Interviewer: How does the starting design, an 88-residue minibinder, sit on its target, a PC4 (transcriptional coactivator p15) C-terminal domain-containing protein from a marine sediment metagenome?

Target: MSRPTEQSEVVAEFERADGVTLLRVGIGKNGEPYVDLRNYWQPTDADDWAPTKKGVRLHGEQLSKLIEALQQAKSKLDKLYA

Starting design: SITLRELMELAADEAGLSEAERAEFRAVFREQTGDEDGEAEGEPVSERDRRLFMIAFREGARSLRRQGEASPEAFALLFAVLWTLIPN

Backbone model:
């Protein structure tokens, strides 16, 4: 691939009262695939969502281990908030 | 309420991080969010959000340890994911 621009795609959207949370997938500058989970807001005069600092970018094995950890956390919360 | 900075310290305590590991934890979080000056760390966190966050973080941290991933970086990424998901 000779293009210098990162390629990313929105694979999930979650509505929020003050914006949207987007799950994006892409290939970083070093060629490593990543997942970015981030909150976005729409500036008053803008046509597009703008990112906030509330988010995280995850790569490779980090993602797999965090998915498992998040599943355990969700299970705990579900038991407490039936 | 507490601040996000205080929540980060509670999470680091839960993860059992040494002072050096805690510094790495904070640095990774700031890098991940692009908040190098720590400006967001003064944001308030409600008592309800603190409780929910710490329940989730504690369980997630235990899972990371079981998977052999007990590094300050892994804990900081777990923290960042959970922080992203908490309503403002």
């Amino acid at each position: 691939m000779s293009r210098p621009t990162e390629q990313s795609e929105v694979v999930a959207e979650f509505e929020r009262a003050d914006g949207v949370t987007l799950l994006r997938v892409g290939i970083g500058k070093n060629g490593e695939p990543y997942v970015d989970l981030r909150n976005y807001w729409q500036p008053t005069d803008a046509d597009d969502w703008a990112p906030t600092k509330k988010g995280v970018r995850l790569h490779g094995e980090q993602l797999s281990k965090l998915i498992e950890a998040l599943q355990q956390a969700k299970s705990k919360l579900d038991k407490l908030y039936a | 309420s507490i601040t996000l900075r205080e929540l980060m310290e509670l999470a680091a305590d839960e993860a059992g991080l040494s002072e050096a590991e805690r510094a790495e934890f904070r640095a990774v979080f700031r890098e991940q969010t692009g908040d190098e000056d720590g400006e967001a760390e003064g944001e308030p966190v409600s008592e309800r959000d603190r409780r929910l966050f710490m329940i989730a973080f504690r369980e997630g941290a235990r899972s990371l340890r079981r998977q052999g991933e007990a590094s300050p970086e892994a804990f900081a990424l777990l923290f960042a994911v959970l922080w992203t998901l908490i309503p403002n």

Designer: Binder helix 3 lies along the target's helical stretch from K65 to Y81. Helix 4 covers hydrophobic target residues, including L37, V56, L66 and L70, while helix 2 and the tail reach the target's K53 to R57 segment. All structures and outcomes here are computed, not measured.

Interviewer: With that design as the reference, what does S63->L/I86->W/N88->I do, in helix 3 and the tail?

Designer: The modelled interface deteriorates. L63 adds contact with target E68, and both new tail residues lean on target L77, but the tail's hydrogen bonds to target K54 disappear. The added hydrophobic contact may not repay the lost polar anchoring.

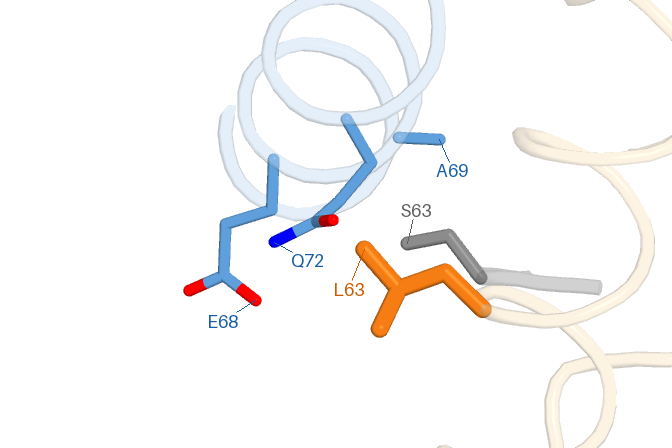
S63->L beside target E68, A69 and Q72, with the old side chain gray, the new one orange and target residues blue. Each close-up shows one of several predicted models, with close polar atoms joined by dashes; the description keeps to bonds found in a majority of the models.

Interviewer: And E59->T/S63->P/R66->Y, all in helix 3?

Designer: The modelled interface deteriorates sharply, and the binder cannot be placed reliably. In the reference, E59 and S63 rest on the target helix around Q72, which R66 only grazes. Proline disrupts helices, making it a plausible but unproven culprit.

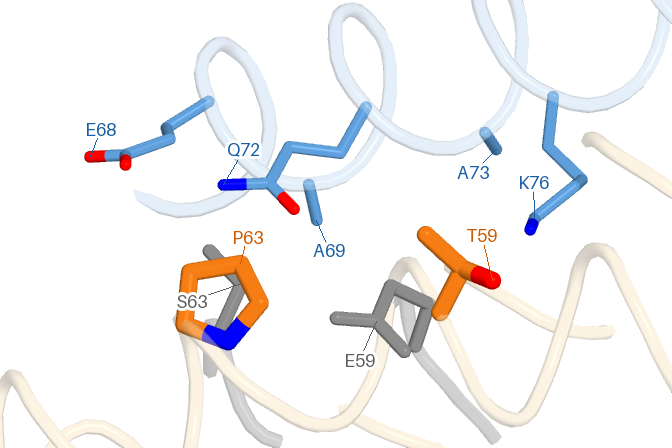
E59->T/S63->P with target E68, A69, Q72, A73 and K76.

Interviewer: What about E73->K/A80->L/V81->A in helix 4?

Designer: The modelled interface improves, and this mutant becomes the reference. K73 gives up a hydrogen bond to target Q62. L80 puts a larger hydrophobic side chain on target V56, while A81 leaves V56 but keeps target L70. Binder L77 also reaches V56, so better coverage of that valine may explain the gain.

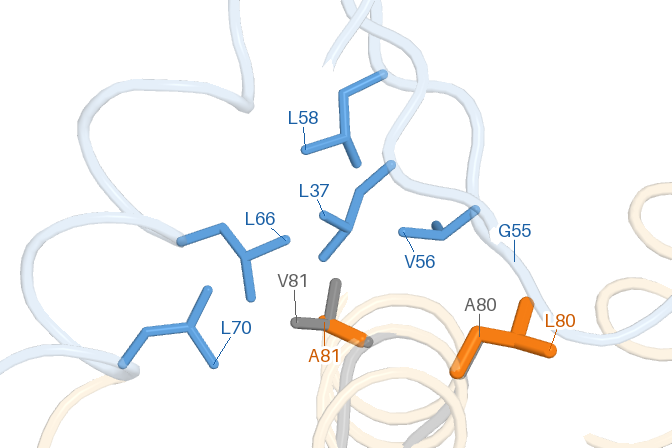
A80->L/V81->A with target L37, G55, V56, L58, L66 and L70.

Interviewer: How does A56->Q/L85->A fare, in helices 3 and 4?

Designer: It makes the modelled interface deteriorate. Q56 reaches target A73 as well as target L77, but brings a polar amide to that nonpolar patch. A85 loses leucine's contact with target L37. Either could be costly.

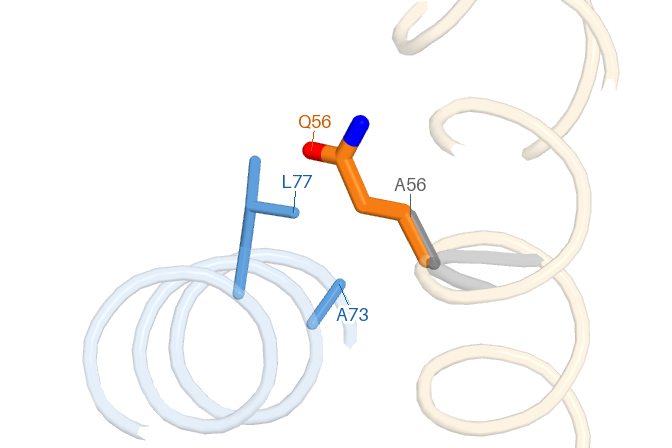
A56->Q with target A73 and L77.

Interviewer: What happens with S63->A/Q67->E in helix 3?

Designer: The modelled interface deteriorates. A63 keeps serine's partners, target A69 and Q72. E67 loses the hydrogen bond to target K65's backbone and the contact with target E68. Glutamate probably suits this spot poorly, lacking glutamine's hydrogen-bond donor and sharing E68's charge.

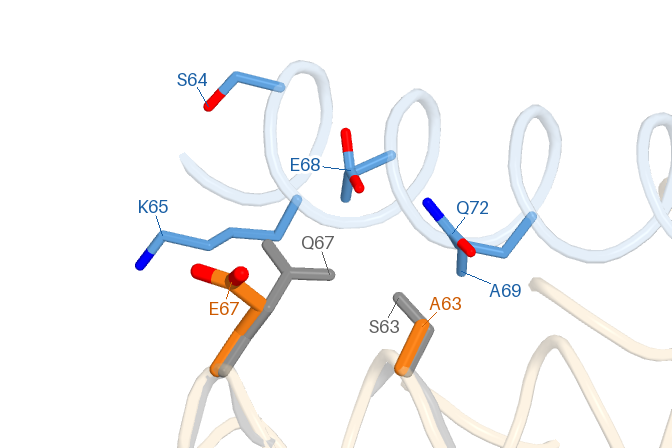
S63->A/Q67->E with target S64, K65, E68, A69 and Q72.

Interviewer: And E69->D/A70->S, in the loop after helix 3?

Designer: Here the modelled interface improves, giving a new reference. D69 retains the salt bridge to target K65, and position 70 makes no lasting target contact before or after. Binder A81 picks up target L66, so the loop may seat helix 4 differently, but the contacts explain little.

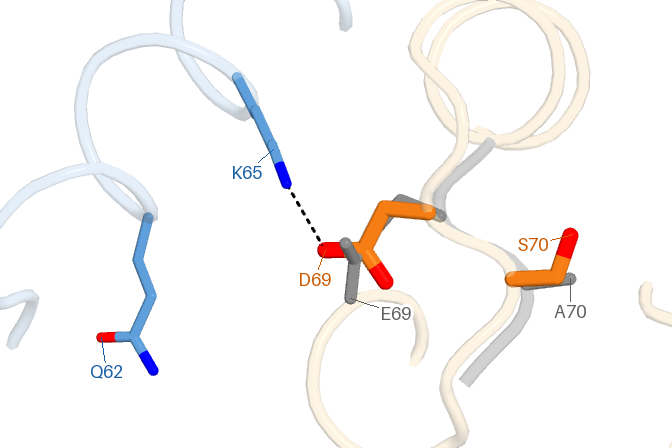
E69->D/A70->S near target Q62 and K65.

Interviewer: What follows from D69->Y/L80->H, in that loop and helix 4?

Designer: A large deterioration of the modelled interface. Y69 trades the salt bridge with target K65 for a hydrogen bond to target Q62. H80 bonds to target G55's backbone but sets a polar ring against target V56. The new bonds apparently cannot replace a charge pair and a hydrophobic match.

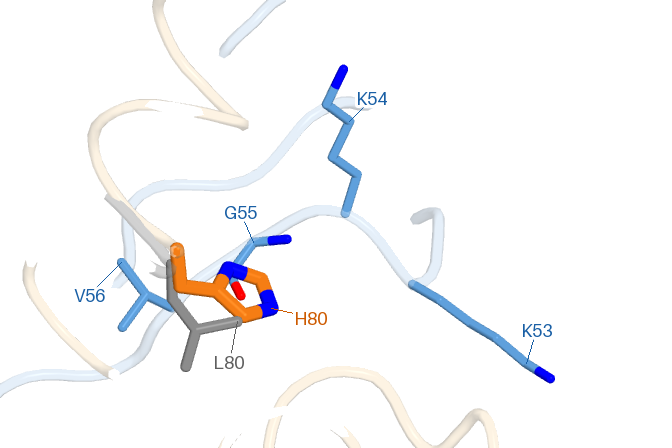
L80->H with target K53, K54, G55 and V56.

Interviewer: How about G60->W/D69->Q/W83->Q, spanning helix 3, the loop and helix 4?

Designer: The modelled interface deteriorates severely, leaving no trustworthy placement. G60 sits near target A69 and A73, where tryptophan may not fit. The glutamines also remove the charge paired with target K65 and the ring lying on target K53 and K54.

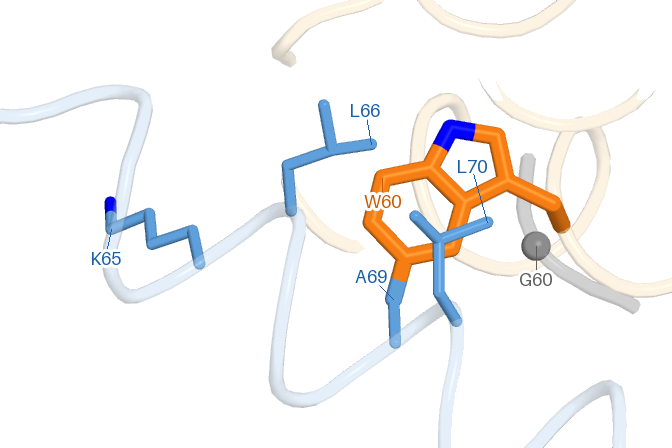
G60->W with target K65, L66, A69 and L70.

Interviewer: What does D35->L/S63->R/L77->F do, in the loop after helix 2 and in helices 3 and 4?

Designer: It makes the modelled interface deteriorate greatly. L35 drops the salt bridge to target K53. R63 gains one to target E68, while binder Q67 loses that residue and its backbone hydrogen bond. F77 keeps leucine's partners, target V56, L58 and Q62, though its bulk might strain the fit.

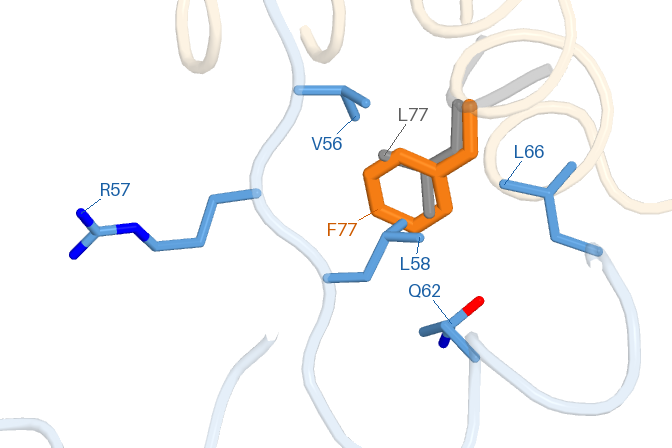
L77->F with target V56, R57, L58, Q62 and L66.

Interviewer: And D35->M/L52->F, the latter in helix 3?

Designer: The modelled interface is essentially unchanged, so the reference stays. F52 rests on target Y81 as leucine does. M35 keeps contact with target K53 without the salt bridge, and binder E39 forms one instead, perhaps compensating.

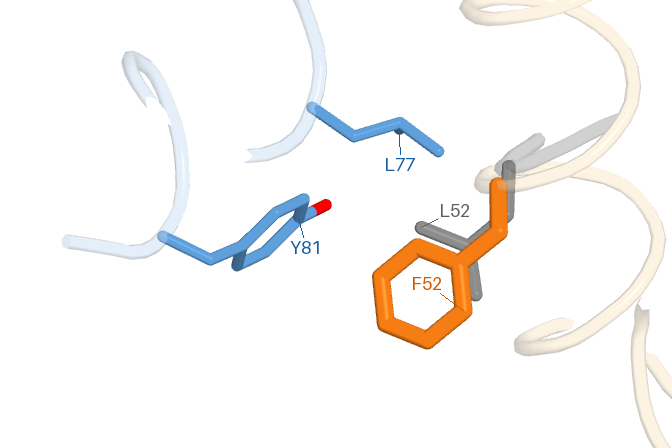
L52->F with target L77 and Y81.

Interviewer: What comes of A81->V/I86->S, in helix 4 and the tail?

Designer: The modelled interface improves, and the mutant takes over as the reference. The restored V81 keeps target L70 but not L66. Where I86 has no stable partner, S86 hydrogen-bonds to target K54 and, through its backbone, to both K54 and R16. That anchoring is the likelier contributor, though neither substitution appears alone.

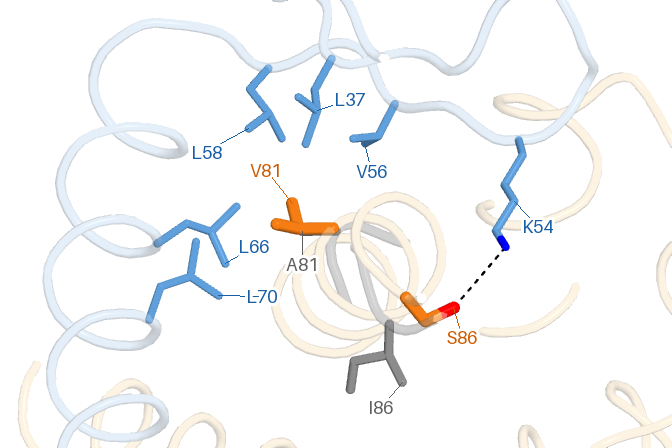
A81->V/I86->S with target L37, K54, V56, L58, L66 and L70.

Interviewer: How does D35->E/Q67->R turn out?

Designer: The modelled interface deteriorates. In its loop, E35 preserves the salt bridge to target K53. On helix 3, R67 gains one to target E68 but loses the bond to target K65's backbone. Glutamate loses it too, suggesting that this bond matters more than either charge.

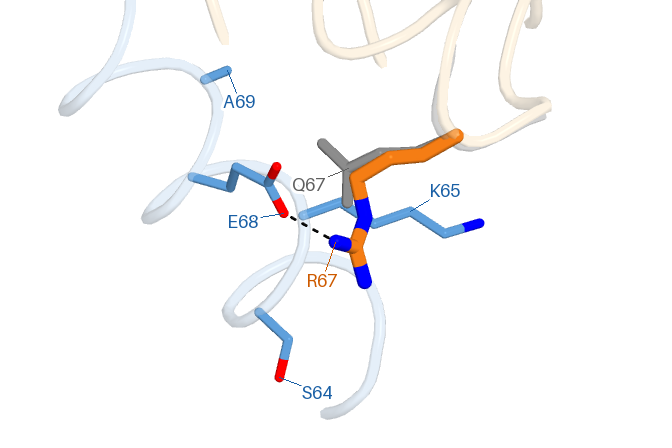
Q67->R with target S64, K65, E68 and A69.

Interviewer: What about Q32->M/L77->V/L85->G, in helices 2 and 4?

Designer: The modelled interface deteriorates markedly. M32 cannot make glutamine's hydrogen bond to target R57's backbone. The shorter V77 leaves target L58 and Q62 for L66, and G85 abandons target L37. Binder D69 also loses target K65, so the damage is probably shared.

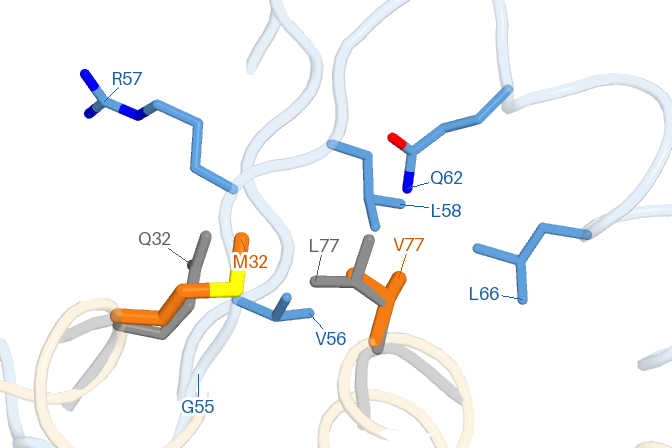
Q32->M/L77->V with target G55, V56, R57, L58, Q62 and L66.

Interviewer: And A74->V/T84->E in helix 4?

Designer: The deterioration of the modelled interface is large. Position 74 only brushes target L66 either way. E84 keeps target L37 and the bond to G55's backbone, but loses threonine's contacts with target R38, N39 and K54. A long, charged side chain seems ill suited to this close fit against the strands.

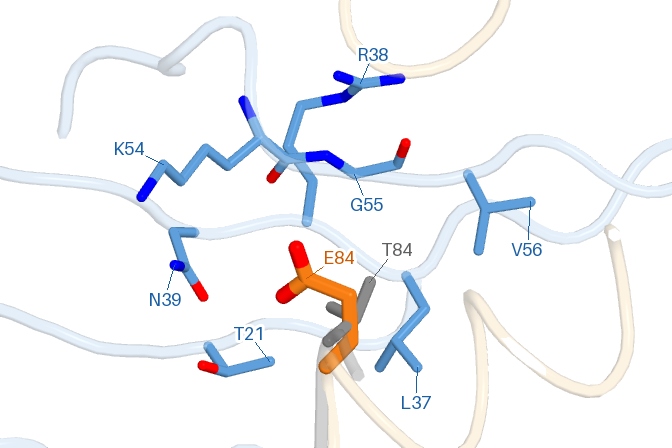
T84->E with target T21, L37, R38, N39, K54, G55 and V56.

Interviewer: What does D37->S/L64->T do, in the loop after helix 2 and in helix 3?

Designer: It leaves the modelled interface worse. S37 loses a salt bridge to target K53. L64 spans target K65, L66 and A69, whereas T64 hardly reaches A69, presumably being too short and polar to fill the space.

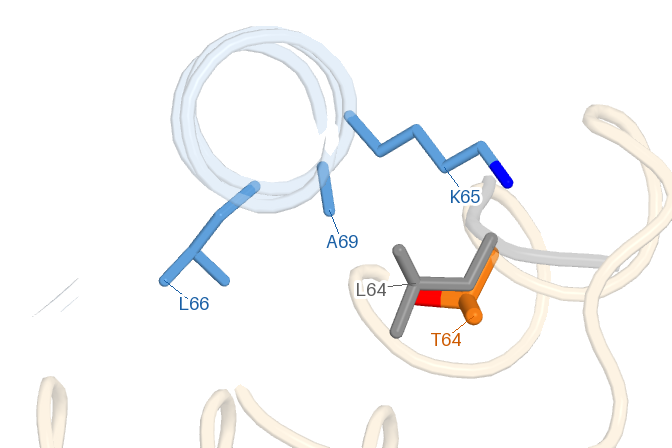
L64->T with target K65, L66 and A69.

Interviewer: How does E59->S/W83->Q fare, in helices 3 and 4?

Designer: The modelled interface deteriorates. S59 keeps target A73 and K76 and hydrogen-bonds to Q72's backbone. Q83 only skims target K54, whereas tryptophan lies against both K53 and K54. A broad ring suits the lysines' hydrocarbon stems, so its loss may dominate.

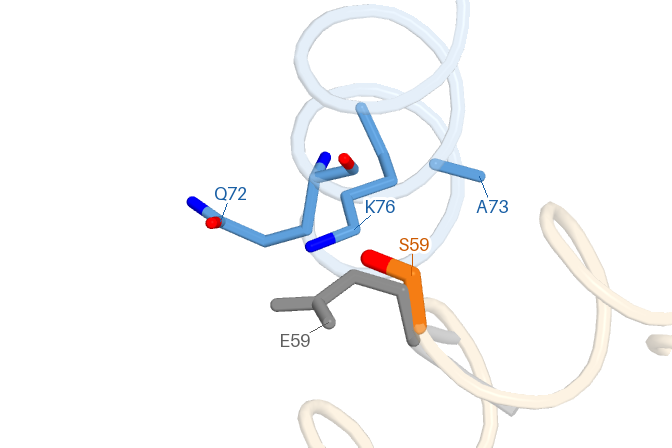
E59->S with target Q72, A73 and K76.

Interviewer: And D37->E/I55->W, in the loop and helix 3?

Designer: Again the modelled interface deteriorates. E37 keeps the charge yet loses the salt bridge to target K53, hinting that length matters. W55 adds target K76 to isoleucine's partners, target L77 and L80, without a net benefit.

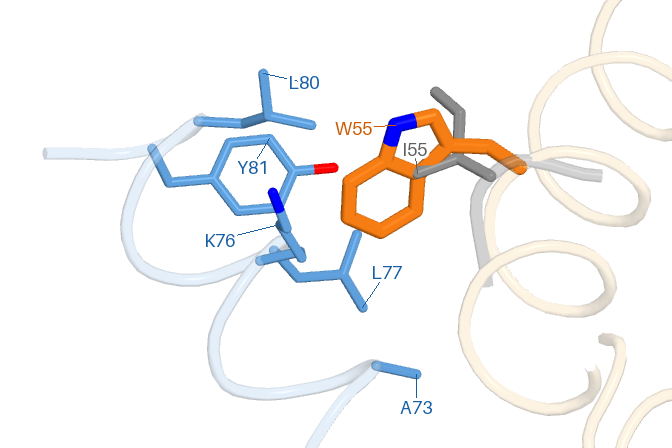
I55->W with target A73, K76, L77, L80 and Y81.

Interviewer: What happens with D69->E/K73->R, in the loop and helix 4?

Designer: The modelled interface holds about level, and the reference stands. E69 maintains the salt bridge to target K65, and R73, like lysine, scarcely meets target Q62. Either acid appears acceptable at 69.

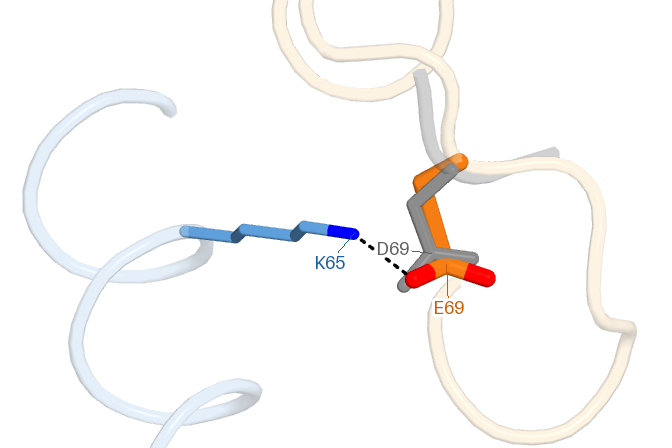
D69->E with target K65.

Interviewer: Which design is best overall?

Designer: The reference carrying E69->D/A70->S/E73->K/A80->L/I86->S, with position 81 back at valine. Its modelled interface is far better than the start's and is predicted with confidence.

Final design: SITLRELMELAADEAGLSEAERAEFRAVFREQTGDEDGEAEGEPVSERDRRLFMIAFREGARSLRRQGDSSPKAFALLFLVLWTLSPN

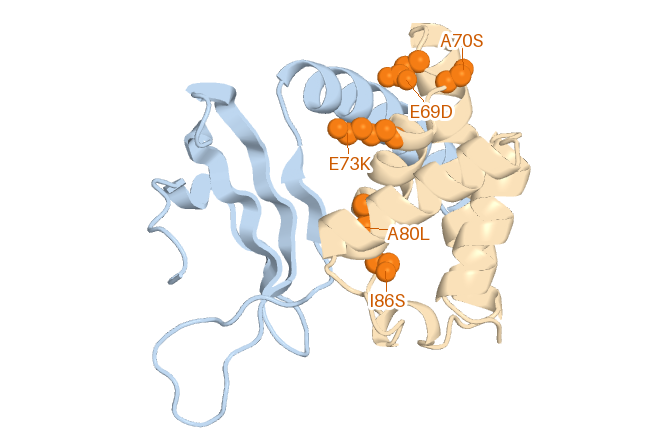
The final complex, with the target pale blue, the binder pale orange and side chains that differ from the start as orange spheres.

Interviewer: What does this target want from a binder?

Designer: Since substitutions come in groups, individual roles are inferences. The predictions favor an aliphatic core: binder L64, L77, L80, V81 and L85 against target L66, L58, V56, L70 and L37, with I55 and a small A56 on target L77. Binder position 52 accepts leucine or phenylalanine against target Y81.

Around that core, they favor glutamines at binder 32 and 67 for bonds to the target backbone, an acid at 69 for target K65, and aspartate at 37 for target K53. The target's strands and K54 suit binder W83, a compact T84 and a polar tail with S86.

They disfavor shrinking the core leucines, putting polar groups on hydrophobic patches, proline in helix 3, bulk at 60, and charge at 67 or 84. An extra contact seems a poor trade for an existing anchor.